Side-chain swaps in an antibody Fv against a bacterial glyoxalase-family protein

The target is a bacterial glyoxalase/fosfomycin resistance/dioxygenase domain-containing protein.

Target sequence (residues cited without a prefix): MPITPCLVFNGNTREAIHYYAKVFGQDIPDIMEFGPGNGPDGQPFEKDVQSLVLHSQLIIHGTRVMFSDAMPHDPVAIGQNVTLALHLPDVQIIHETFDKLAQDGNVIMPIQKTFWSEAYGIVEDPLGVQWQLNHEVSEVTA

Starting Fv (heavy chain H: and light chain L:, each numbered sequentially): VH: QVQLVQSGAEVKKPGASVKVSCKAFGYTFTKFGIHWVRQAPGQGLEWVGWINASGNYTNYAQKFQGRVTMTRDTSISTAYMELSRLRSDDTAVYYCARWDFFMFALSIWGQGTMVTVSS VL: DIQMTQSPSSVSASVGDRVTIACRASESVRSYLNWYQQRPGKAPQLLIYAASSLQSGVPSRFSGSGSGTDFTLTINSLQPEDFATYYCQQSDLLPFTFGGGTKLEIK

The two are predicted to dock like this:
């Protein structure tokens, strides 16, 4: 995949990874921390940076989603203009996933039938990430 | 100190409604959903339903569908459960509990509200 | 709905004993299984989440294990304050469901 989403959080990416692993029924992945090396000027990273997430990833329904922490002095702003759209052929999995994301989140559009989909909804999860969940029947060929 | 404090005991007649409150302290109320669980005297725990963090989405156990309404008022950090058309078998202690998305568990429980339904 | 079955329904044990409580789900709940302790006249309290993770402040004599459909709660070196009813609960799928409870009585 030449384009891969990377979710960046402000110091809580380890918690985010555990959360998404639970939502999507995945094992906790390997997590690479910054550690003491690789700082600018060849200096070790500060202690509060060393335990932050440099890189990790989950395979969510076959798609690689990457994770990292922002540096404490350069935090990210949580925006709304980029969303993650999940397309699945199973309406029940759409509903189950939606409910998990919604628990500590905000529902923007409840799951409903649209002119293109039997089940479509929009939800912001507790980490501020916006999801579109869409029933999409894959080509059914024997 | 993270805490959920519920309204006092209620005695109701069959057919009436009851509204139980659950006030949150010591955490950002709007970041967490609230679940309601009841326990009939001498019985186990039964899930009633939940309301999401923002208060715009609910899910109720099928046996309560049409009789229960869960709401929240963010201005006073309070969640509510209203149960209508009460029956004697609705006699129970009703608990509110905070969902913790990191644990996938009910990490904080209110002290419970006894609702007694009798003629 | 996922049915949760606890066994035994009650157990009597002495201080210092090891007690094991079983919980079985009617279908896989992966590791999304929680244990709550309820002392007489009190609200439930979270004891263990994600099958085996101890909640903050829970003594290390408590442990949880299992995945899929079969789970256990173990109390090593039973203490008088452990007199309570214990509930398992699956948090994988709505509606969330609880086991019937296990009442632990100290002799």
């Amino acid at each position: 995949m030449p384009i891969t989403p990377c979710l960046v959080f402000n110091g809580n990416t380890r918690e985010a990874i555990h959360y998404y692993a639970k939502v999507f029924g995945q094992d906790i992945p390997d997590i690479m921390e910054f550690g003491p090396g690789n700082g600018p000027d060849g200096q070790p990273f500060e202690k509060d940076v060393q335990s932050l997430v440099l890189h990790s990833q989950l395979i969510i329904h076959g798609t690689r989603v990457m994770f990292s922490d922002a540096m404490p002095h350069d935090p990210v702003a949580i925006g709304q203009n980029v969303t993650l759209a999940l397309h699945l052929p199973d309406v029940q999995i759409i509903h189950e996933t939606f409910d998990k994301l919604a628990q500590d989140g905000n529902v923007i559009m409840p799951i409903q039938k649209t002119f293109w989909s039997e089940a479509y909804g929009i939800v912001e999860d507790p980490l501020g990430v916006q999801w579109q969940l869409n029933h999409e029947v894959s080509e059914v060929t024997a | 100190q993270v805490q959920l404090v519920q309204s006092g005991a209620e005695v109701k007649k069959p057919g009436a409604s009851v509204k139980v409150s659950c006030k949150a302290f010591g955490y950002t109320f709007t970041k967490f959903g609230i679940h309601w669980v009841r326990q009939a005297p001498g019985q186990g725990l039964e899930w009633v339903g939940w309301i999401n963090a923002s208060g715009n989405y609910t899910n109720y156990a099928q046996k309560f569908q049409g009789r229960v309404t869960m709401t929240r008022d963010t201005s006073i950090s309070t969640a509510y459960m209203e149960l209508s058309r009460l029956r004697s078998d609705d006699t129970a202690v009703y608990y509110c509990a905070r969902w913790d998305f990191f644990m996938f568990a009910l990490s904080i429980w209110g002290q419970g509200t006894m609702v007694t339904v009798s003629s | 709905d996922i049915q949760m079955t606890q066994s035994p329904s009650s157990v009597s044990a002495s201080v210092g004993d090891r007690v094991t409580i079983a919980c079985r789900a009617s279908e896989s709940v992966r590791s999304y299984l929680n244990w709550y302790q309820q002392r007489p006249g009190k609200a439930p309290q979270l004891l263990i989440y994600a099958a085996s993770s101890l909640q903050s402040g829970v003594p290390s004599r408590f442990s949880g294990s299992g995945s899929g459909t079969d789970f256990t709660l173990t109390i090593n070196s039973l203490q008088p304050e452990d007199f309570a009813t214990y509930y398992c609960q699956q948090s994988d799928l709505l509606p969330f469901t609880f086991g019937g409870g296990t009442k632990l009585e100290i002799k």

Every structure and outcome here is a computed prediction, and none rests on a measurement.

1. H:N56T + H:Y57M ranks far worse than the starting design, which remains the current lead. In the lead's CDR-H2, H:Asn56 hydrogen-bonds to target Asn106 and the backbone of Val107, while H:Tyr57 lies against Phe98, Ala102 and Val107 and hydrogen-bonds to Asp99. The model cannot place the mutant reliably, so its contacts are unknown. Threonine may lack the reach of the amide, and methionine has neither ring nor hydroxyl, but the two effects cannot be separated.

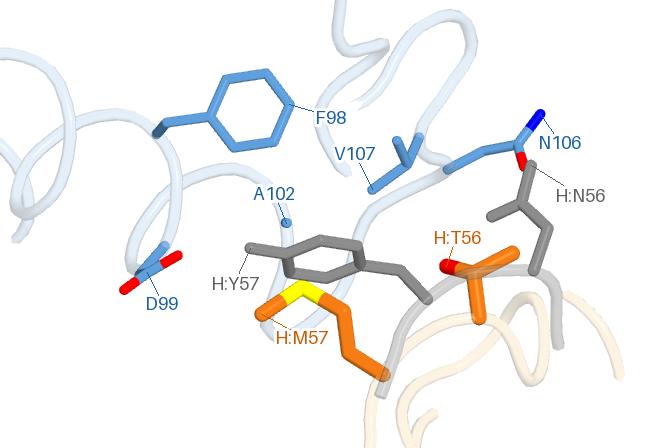
H:N56T + H:Y57M, with old side chains in gray, new ones in orange, and target Phe98, Asp99, Ala102, Asn106 and Val107 in blue. Each close-up shows one of several predicted models, with close polar atoms joined by dashes; the text counts only contacts that most of the models share.

2. H:Y57K + L:Y32W is much less likely to bind, by the model, and has no dependable docked structure. Lysine puts a charge where H:Tyr57 covers the nonpolar patch of Phe98, Ala102 and Val107. In CDR-L1, L:Tyr32 rests against target Lys22 and hydrogen-bonds to its backbone, an arrangement the larger indole may not reproduce. Either swap could account for the drop.

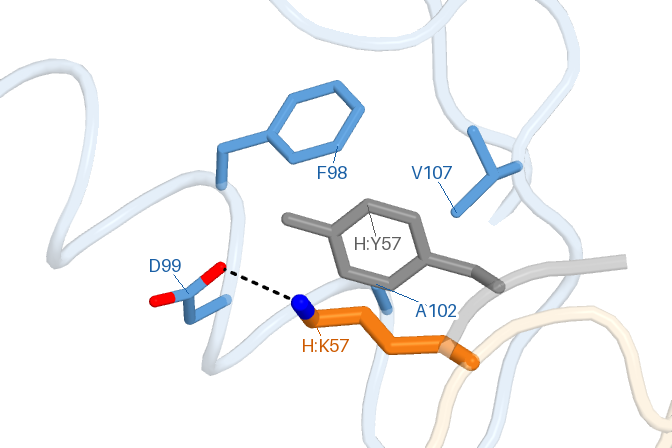
H:Y57K beside target Phe98, Asp99, Ala102 and Val107.

3. H:A53L + H:W99H is predicted to weaken binding sharply. In the lead, H:Ala53 sits close against Asp104 and Gly105, its main chain hydrogen-bonded to that of Gln103, and H:Trp99 of CDR-H3 contacts Gln103 and Asp104. The mutant's placement is uncertain. Such a close backbone approach may leave no room for leucine, though this pair alone cannot rule out the smaller ring at H:99 as the cause.

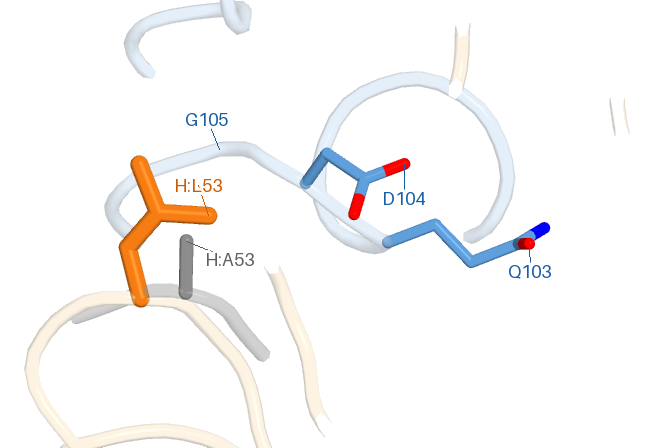
H:A53L with target Gln103, Asp104 and Gly105.

4. H:N52L + L:D92W ranks far below the current lead. H:Asn52 normally hydrogen-bonds to the backbone of Gly105, and L:Asp92 in CDR-L3 holds target Lys100 through a salt bridge and a backbone hydrogen bond. Leucine has no polar side-chain group and tryptophan has no charge. The loss of these polar pairings is a plausible reason why the model settles on no clear binding mode.

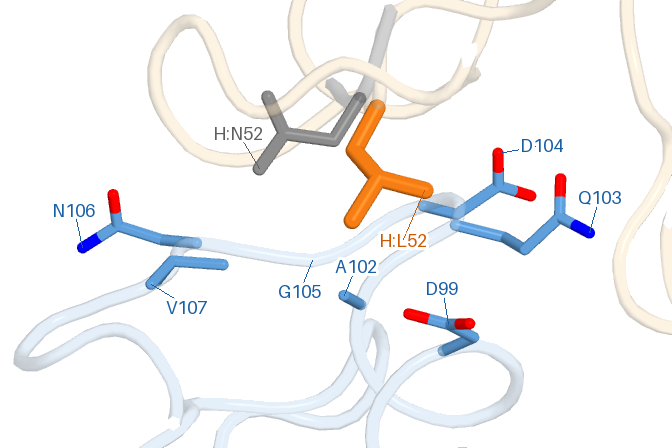
H:N52L, overlaid on the lead's pose, near target Asp99 and the stretch from Ala102 to Val107.

5. With H:A53K + H:F101V, predicted binding is much weaker, and no trustworthy complex emerges. H:Phe101 in the lead reaches across Tyr19, Asp104, Pro126 and Leu127, and its backbone hydrogen-bonds to Asp104. Valine is probably too short to fill that site. Lysine meanwhile brings a long chain to the snug H:Ala53 position, so lost packing and crowding are both candidates.

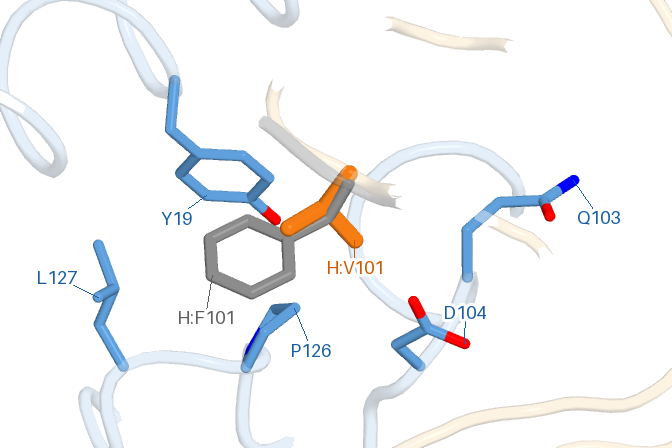
H:F101V among target Tyr19, Gln103, Asp104, Pro126 and Leu127.

6. H:F102L is predicted to strengthen binding and becomes the current lead. H:Phe102 in CDR-H3 touches Glu15 and His18 and makes a backbone hydrogen bond to Lys22, whereas H:Leu102 keeps only the contact with Glu15. The gain belongs to this swap alone, but the contacts do not explain it. An aromatic ring is evidently not required here in the model.

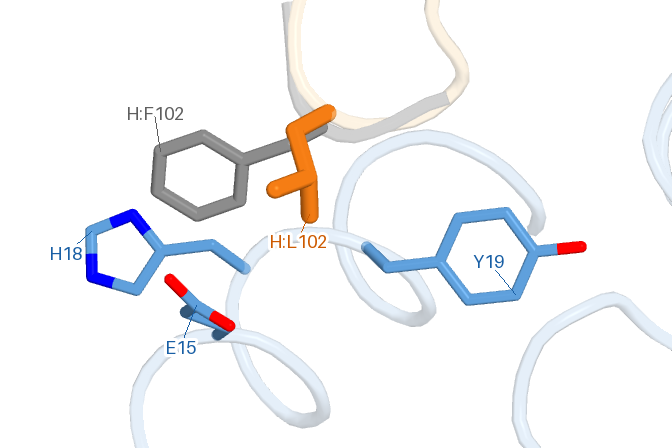
H:F102L next to target Glu15, His18 and Tyr19.

7. H:G33H + H:F104Y ranks far worse than the new lead and cannot be docked with any certainty. H:Gly33 in CDR-H1 hydrogen-bonds through its backbone to Asp104, and adding a side chain may obstruct that approach. H:Phe104 nestles among the helical residues Tyr19, Lys22, Val23 and Lys100, where an extra hydroxyl might be crowded or left without a partner. Neither explanation is tested separately.

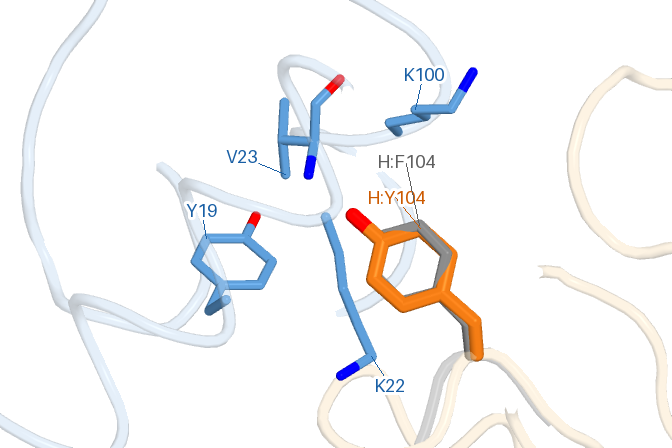
H:F104Y, superposed on the lead's pose, with target Tyr19, Lys22, Val23 and Lys100.

8. H:W99H leaves predicted binding about the same and is not carried forward. In the current lead H:Trp99 contacts only Gln103, while histidine touches both Gln103 and Asp104 and hydrogen-bonds to the latter. Elsewhere H:Asn52 gains contact with Gln103 and H:Ala53 with Gly105, but H:Tyr57 loses Ala102 and H:Phe104 loses Val23. These changes may cancel. Since histidine is tolerated here, H:A53L becomes the likelier cause of the drop in mutant 3, although that mutant lacks H:F102L.

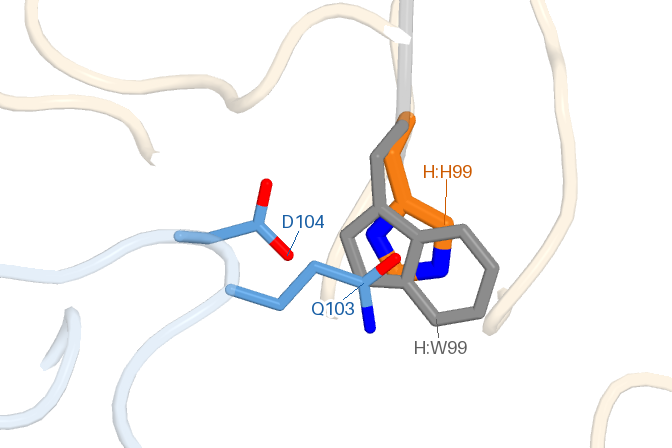
H:W99H facing target Gln103 and Asp104.

9. By the model, H:N56W + H:D100H is far less likely to bind. The small amide of H:Asn56 lies along a target strand, hydrogen-bonding to Asn106 and the Val107 backbone, and a bulky indole is unlikely to do the same. H:Asp100 only grazes target Asp104, but it could matter to the shape of CDR-H3. Without a reliable structure for the mutant, the loss cannot be assigned to either swap.

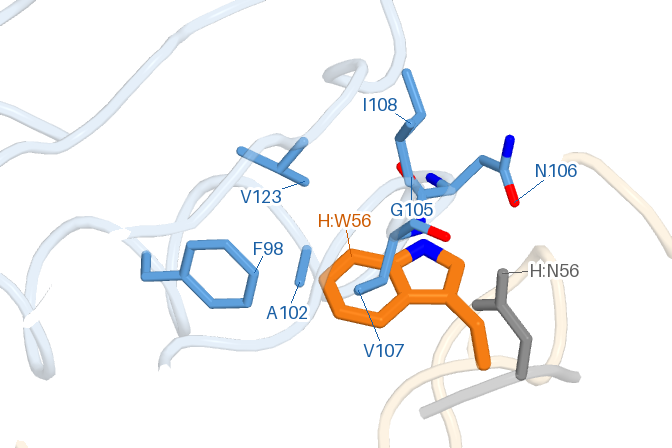
H:N56W, placed on the lead's pose, near target Phe98, Ala102, Gly105, Asn106 and Val107.

10. H:F32H + H:W99Y ranks better, and both swaps join H:F102L in the current lead. H:Tyr99 lies against Gln103 and Asp104, where tryptophan reaches only Gln103. H:His32 merely brushes Asp104, against which the old phenylalanine sits firmly. Farther away, L:Tyr32 gains a hydrogen bond to the Val23 backbone and H:Phe104 loses contact with Lys100. The new pair of rings may suit the polar surroundings of Asp104 better, but neither swap can be credited alone.

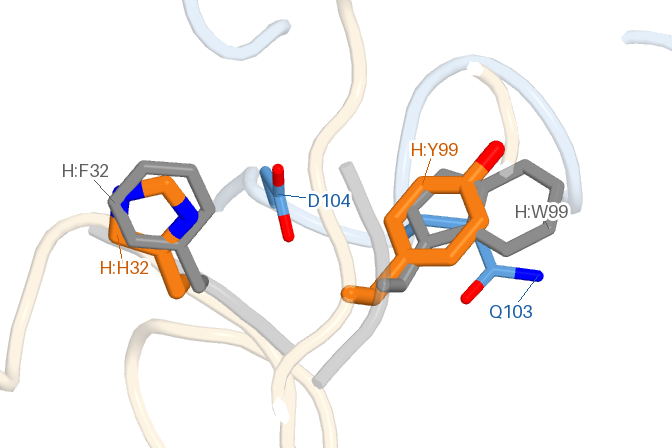
H:F32H + H:W99Y around target Gln103 and Asp104.

11. H:S54A ranks level with the current lead, which stays as it is. Alanine gives up the serine's hydrogen bond to Asn106, yet still touches that residue and keeps the main-chain hydrogen bond with Gly105. The hydroxyl therefore seems to add little, perhaps because water can satisfy the same groups about as well.

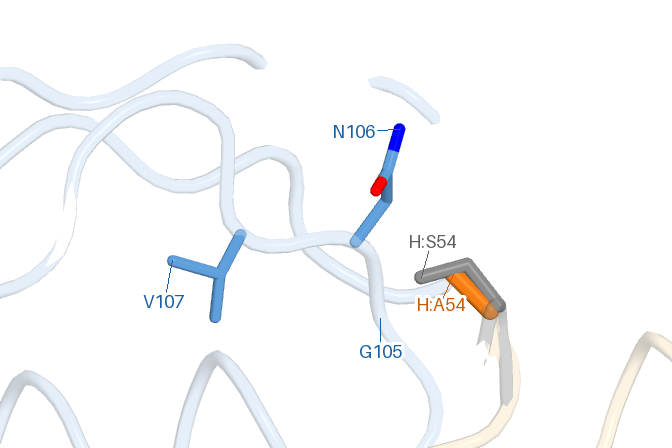
H:S54A alongside target Gly105, Asn106 and Val107.

12. H:H32R + H:F104K is predicted to weaken binding greatly, and the model finds no convincing way to seat the mutant. H:Phe104 in the lead contacts Tyr19, Lys22 and Val23. Lysine would trade that aromatic packing for a positive charge near target Lys22, probably a poor exchange. H:His32 has only marginal contact with Asp104, and although arginine could in principle pair with that acid, it might also crowd the site.

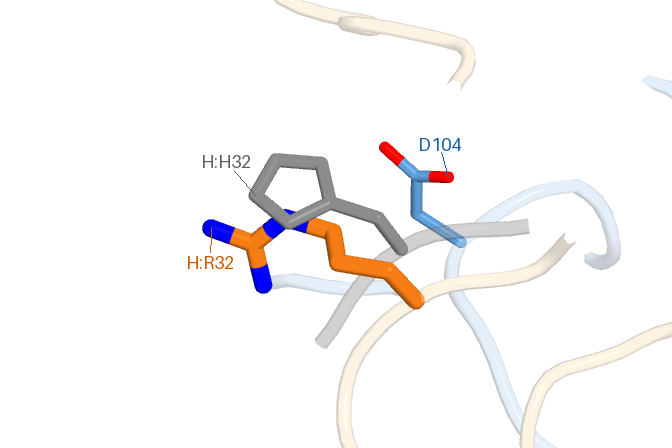
H:H32R, overlaid on the lead's pose, with target Asp104.

13. H:F104N + L:D92K ranks far worse. H:Asn104 has no consistent contact with the target, so the packing against Tyr19, Lys22 and Val23 is gone. L:Lys92 loses the salt bridge and backbone hydrogen bond to target Lys100 and scarcely meets it, as expected of like charges. L:Tyr32 also loses its bond to the Val23 backbone, while H:Leu102 gains a backbone hydrogen bond to Lys22. Both the uncovered helical patch and the charge reversal probably contribute, in unknown shares.

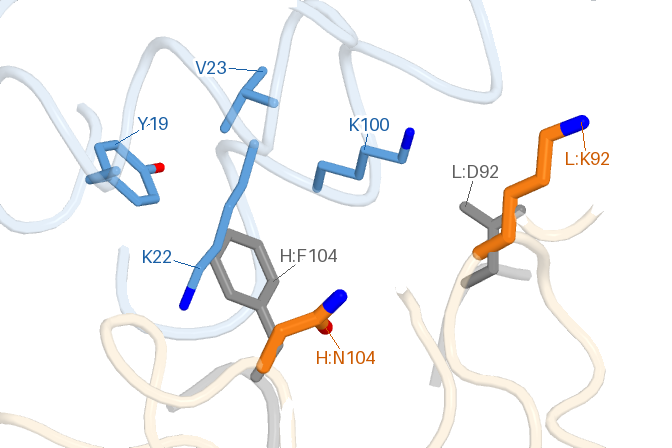
H:F104N + L:D92K with target Tyr19, Lys22, Val23 and Lys100.

14. The model makes H:H32T + H:F101I much less likely to bind and leaves its position on the target unresolved. H:His32 has little direct contact to lose, so suspicion falls more on the removal of H:Phe101 from Tyr19, Asp104, Pro126 and Leu127. Isoleucine, like valine in mutant 5, is hydrophobic but beta-branched and smaller than phenylalanine. The site may need a broad, flat ring, though both mutants carry a second swap.

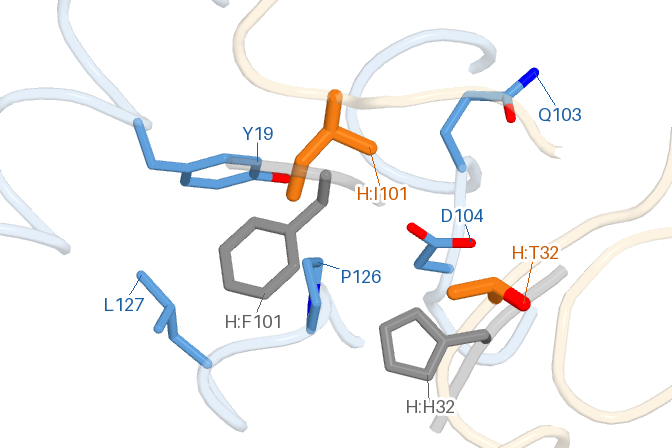
H:H32T + H:F101I near target Tyr19, Gln103, Asp104, Pro126 and Leu127.

15. For H:N52Y + L:L93N, predicted binding falls steeply, and the modelled complex is too uncertain to read. Tyrosine puts a large ring where the compact H:Asn52 hydrogen-bonds to the Gly105 backbone. As with leucine in mutant 4, losing that amide may unsettle the fit of CDR-H2. The change at L:Leu93, which leans against target Glu96, may also count.

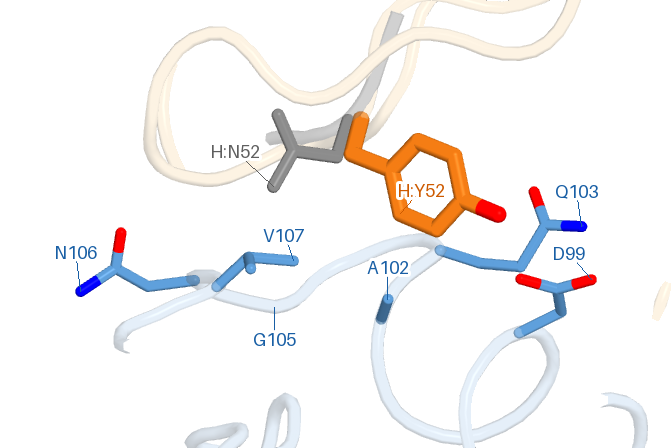
H:N52Y, superposed on the lead's pose, among target Asp99, Ala102, Gln103, Gly105, Asn106 and Val107.

16. H:S107D + L:Y32E is more likely to bind, by the model, and both swaps enter the current lead. L:Glu32 gives up the tyrosine's hydrogen bonds to the backbone of Lys22 and Val23, but stays against Lys22 and forms a salt bridge with it. L:Arg30 now hydrogen-bonds to the Lys22 backbone, and H:Asn52 gains contact with Gln103. The new charge pair is an attractive explanation. Neither serine nor aspartate at H:107 keeps contact with the target, but an indirect effect from that swap remains possible.

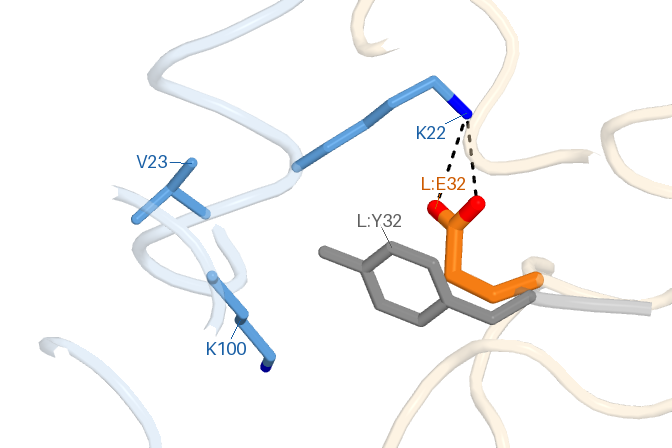
L:Y32E beside target Lys22, Val23 and Lys100.

17. H:D100L ranks worse and is not kept. Aspartate and leucine alike only skim target Asp104, so direct contacts do not explain the result. Elsewhere H:His32 gains a hydrogen bond to Asp104, while L:Glu32 loses its salt bridge with Lys22. H:Asp100 may therefore act indirectly, perhaps by holding CDR-H3 in a shape that suits the neighboring loops.

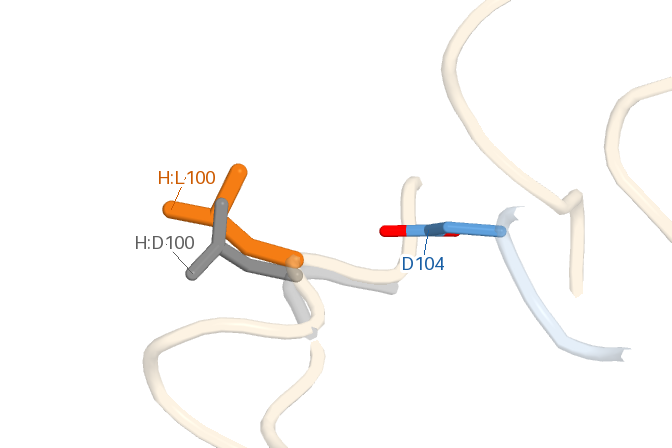
H:D100L with target Asp104.

The best design overall is mutant 16, which carries H:F32H + H:W99Y + H:F102L + H:S107D + L:Y32E. It ranks far better than the starting Fv, and its interface is predicted with confidence.

Final Fv: VH: QVQLVQSGAEVKKPGASVKVSCKAFGYTFTKHGIHWVRQAPGQGLEWVGWINASGNYTNYAQKFQGRVTMTRDTSISTAYMELSRLRSDDTAVYYCARYDFLMFALDIWGQGTMVTVSS VL: DIQMTQSPSSVSASVGDRVTIACRASESVRSELNWYQQRPGKAPQLLIYAASSLQSGVPSRFSGSGSGTDFTLTINSLQPEDFATYYCQQSDLLPFTFGGGTKLEIK

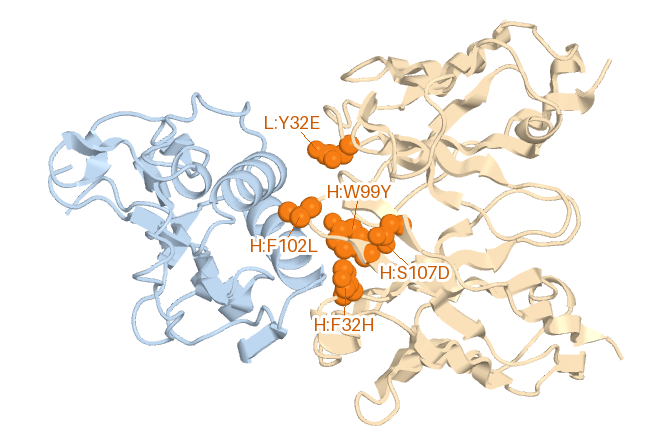
The whole final complex, with the target in pale blue, the binder in pale orange, and side chains that differ from the start as orange spheres.

The predictions favor a binder that closely follows the target from Gln103 to Val107. H:Gly33, H:Ala53 and H:Ser54 supply main-chain hydrogen bonds, H:Asn52 and H:Asn56 offer compact amides to the target backbone, and H:His35 and H:Trp50 meet Gln103. Small residues appear to suit H:33, H:53 and H:54, with the serine hydroxyl dispensable. Aromatic rings cover the surrounding patches: H:Tyr57 at Phe98, Ala102 and Val107, H:Phe101 at Tyr19, Pro126 and Leu127, and H:Phe104 at Tyr19, Lys22, Val23 and Lys100. On the light chain, the favored design sets acids against the target's lysines, L:Glu32 with Lys22 and L:Asp92 with Lys100.

There is more freedom at H:102, where leucine ranks above phenylalanine, and at H:99, which accepts tryptophan, histidine or, together with H:His32, tyrosine. The predictions argue against adding bulk at H:33, H:52, H:53 or H:56, replacing the aromatic residues at H:57, H:101 or H:104, and removing the acid at L:92, although these warnings all come from paired swaps. They also favor keeping H:Asp100, whose replacement by leucine weakens predicted binding even though it makes almost no contact with the target.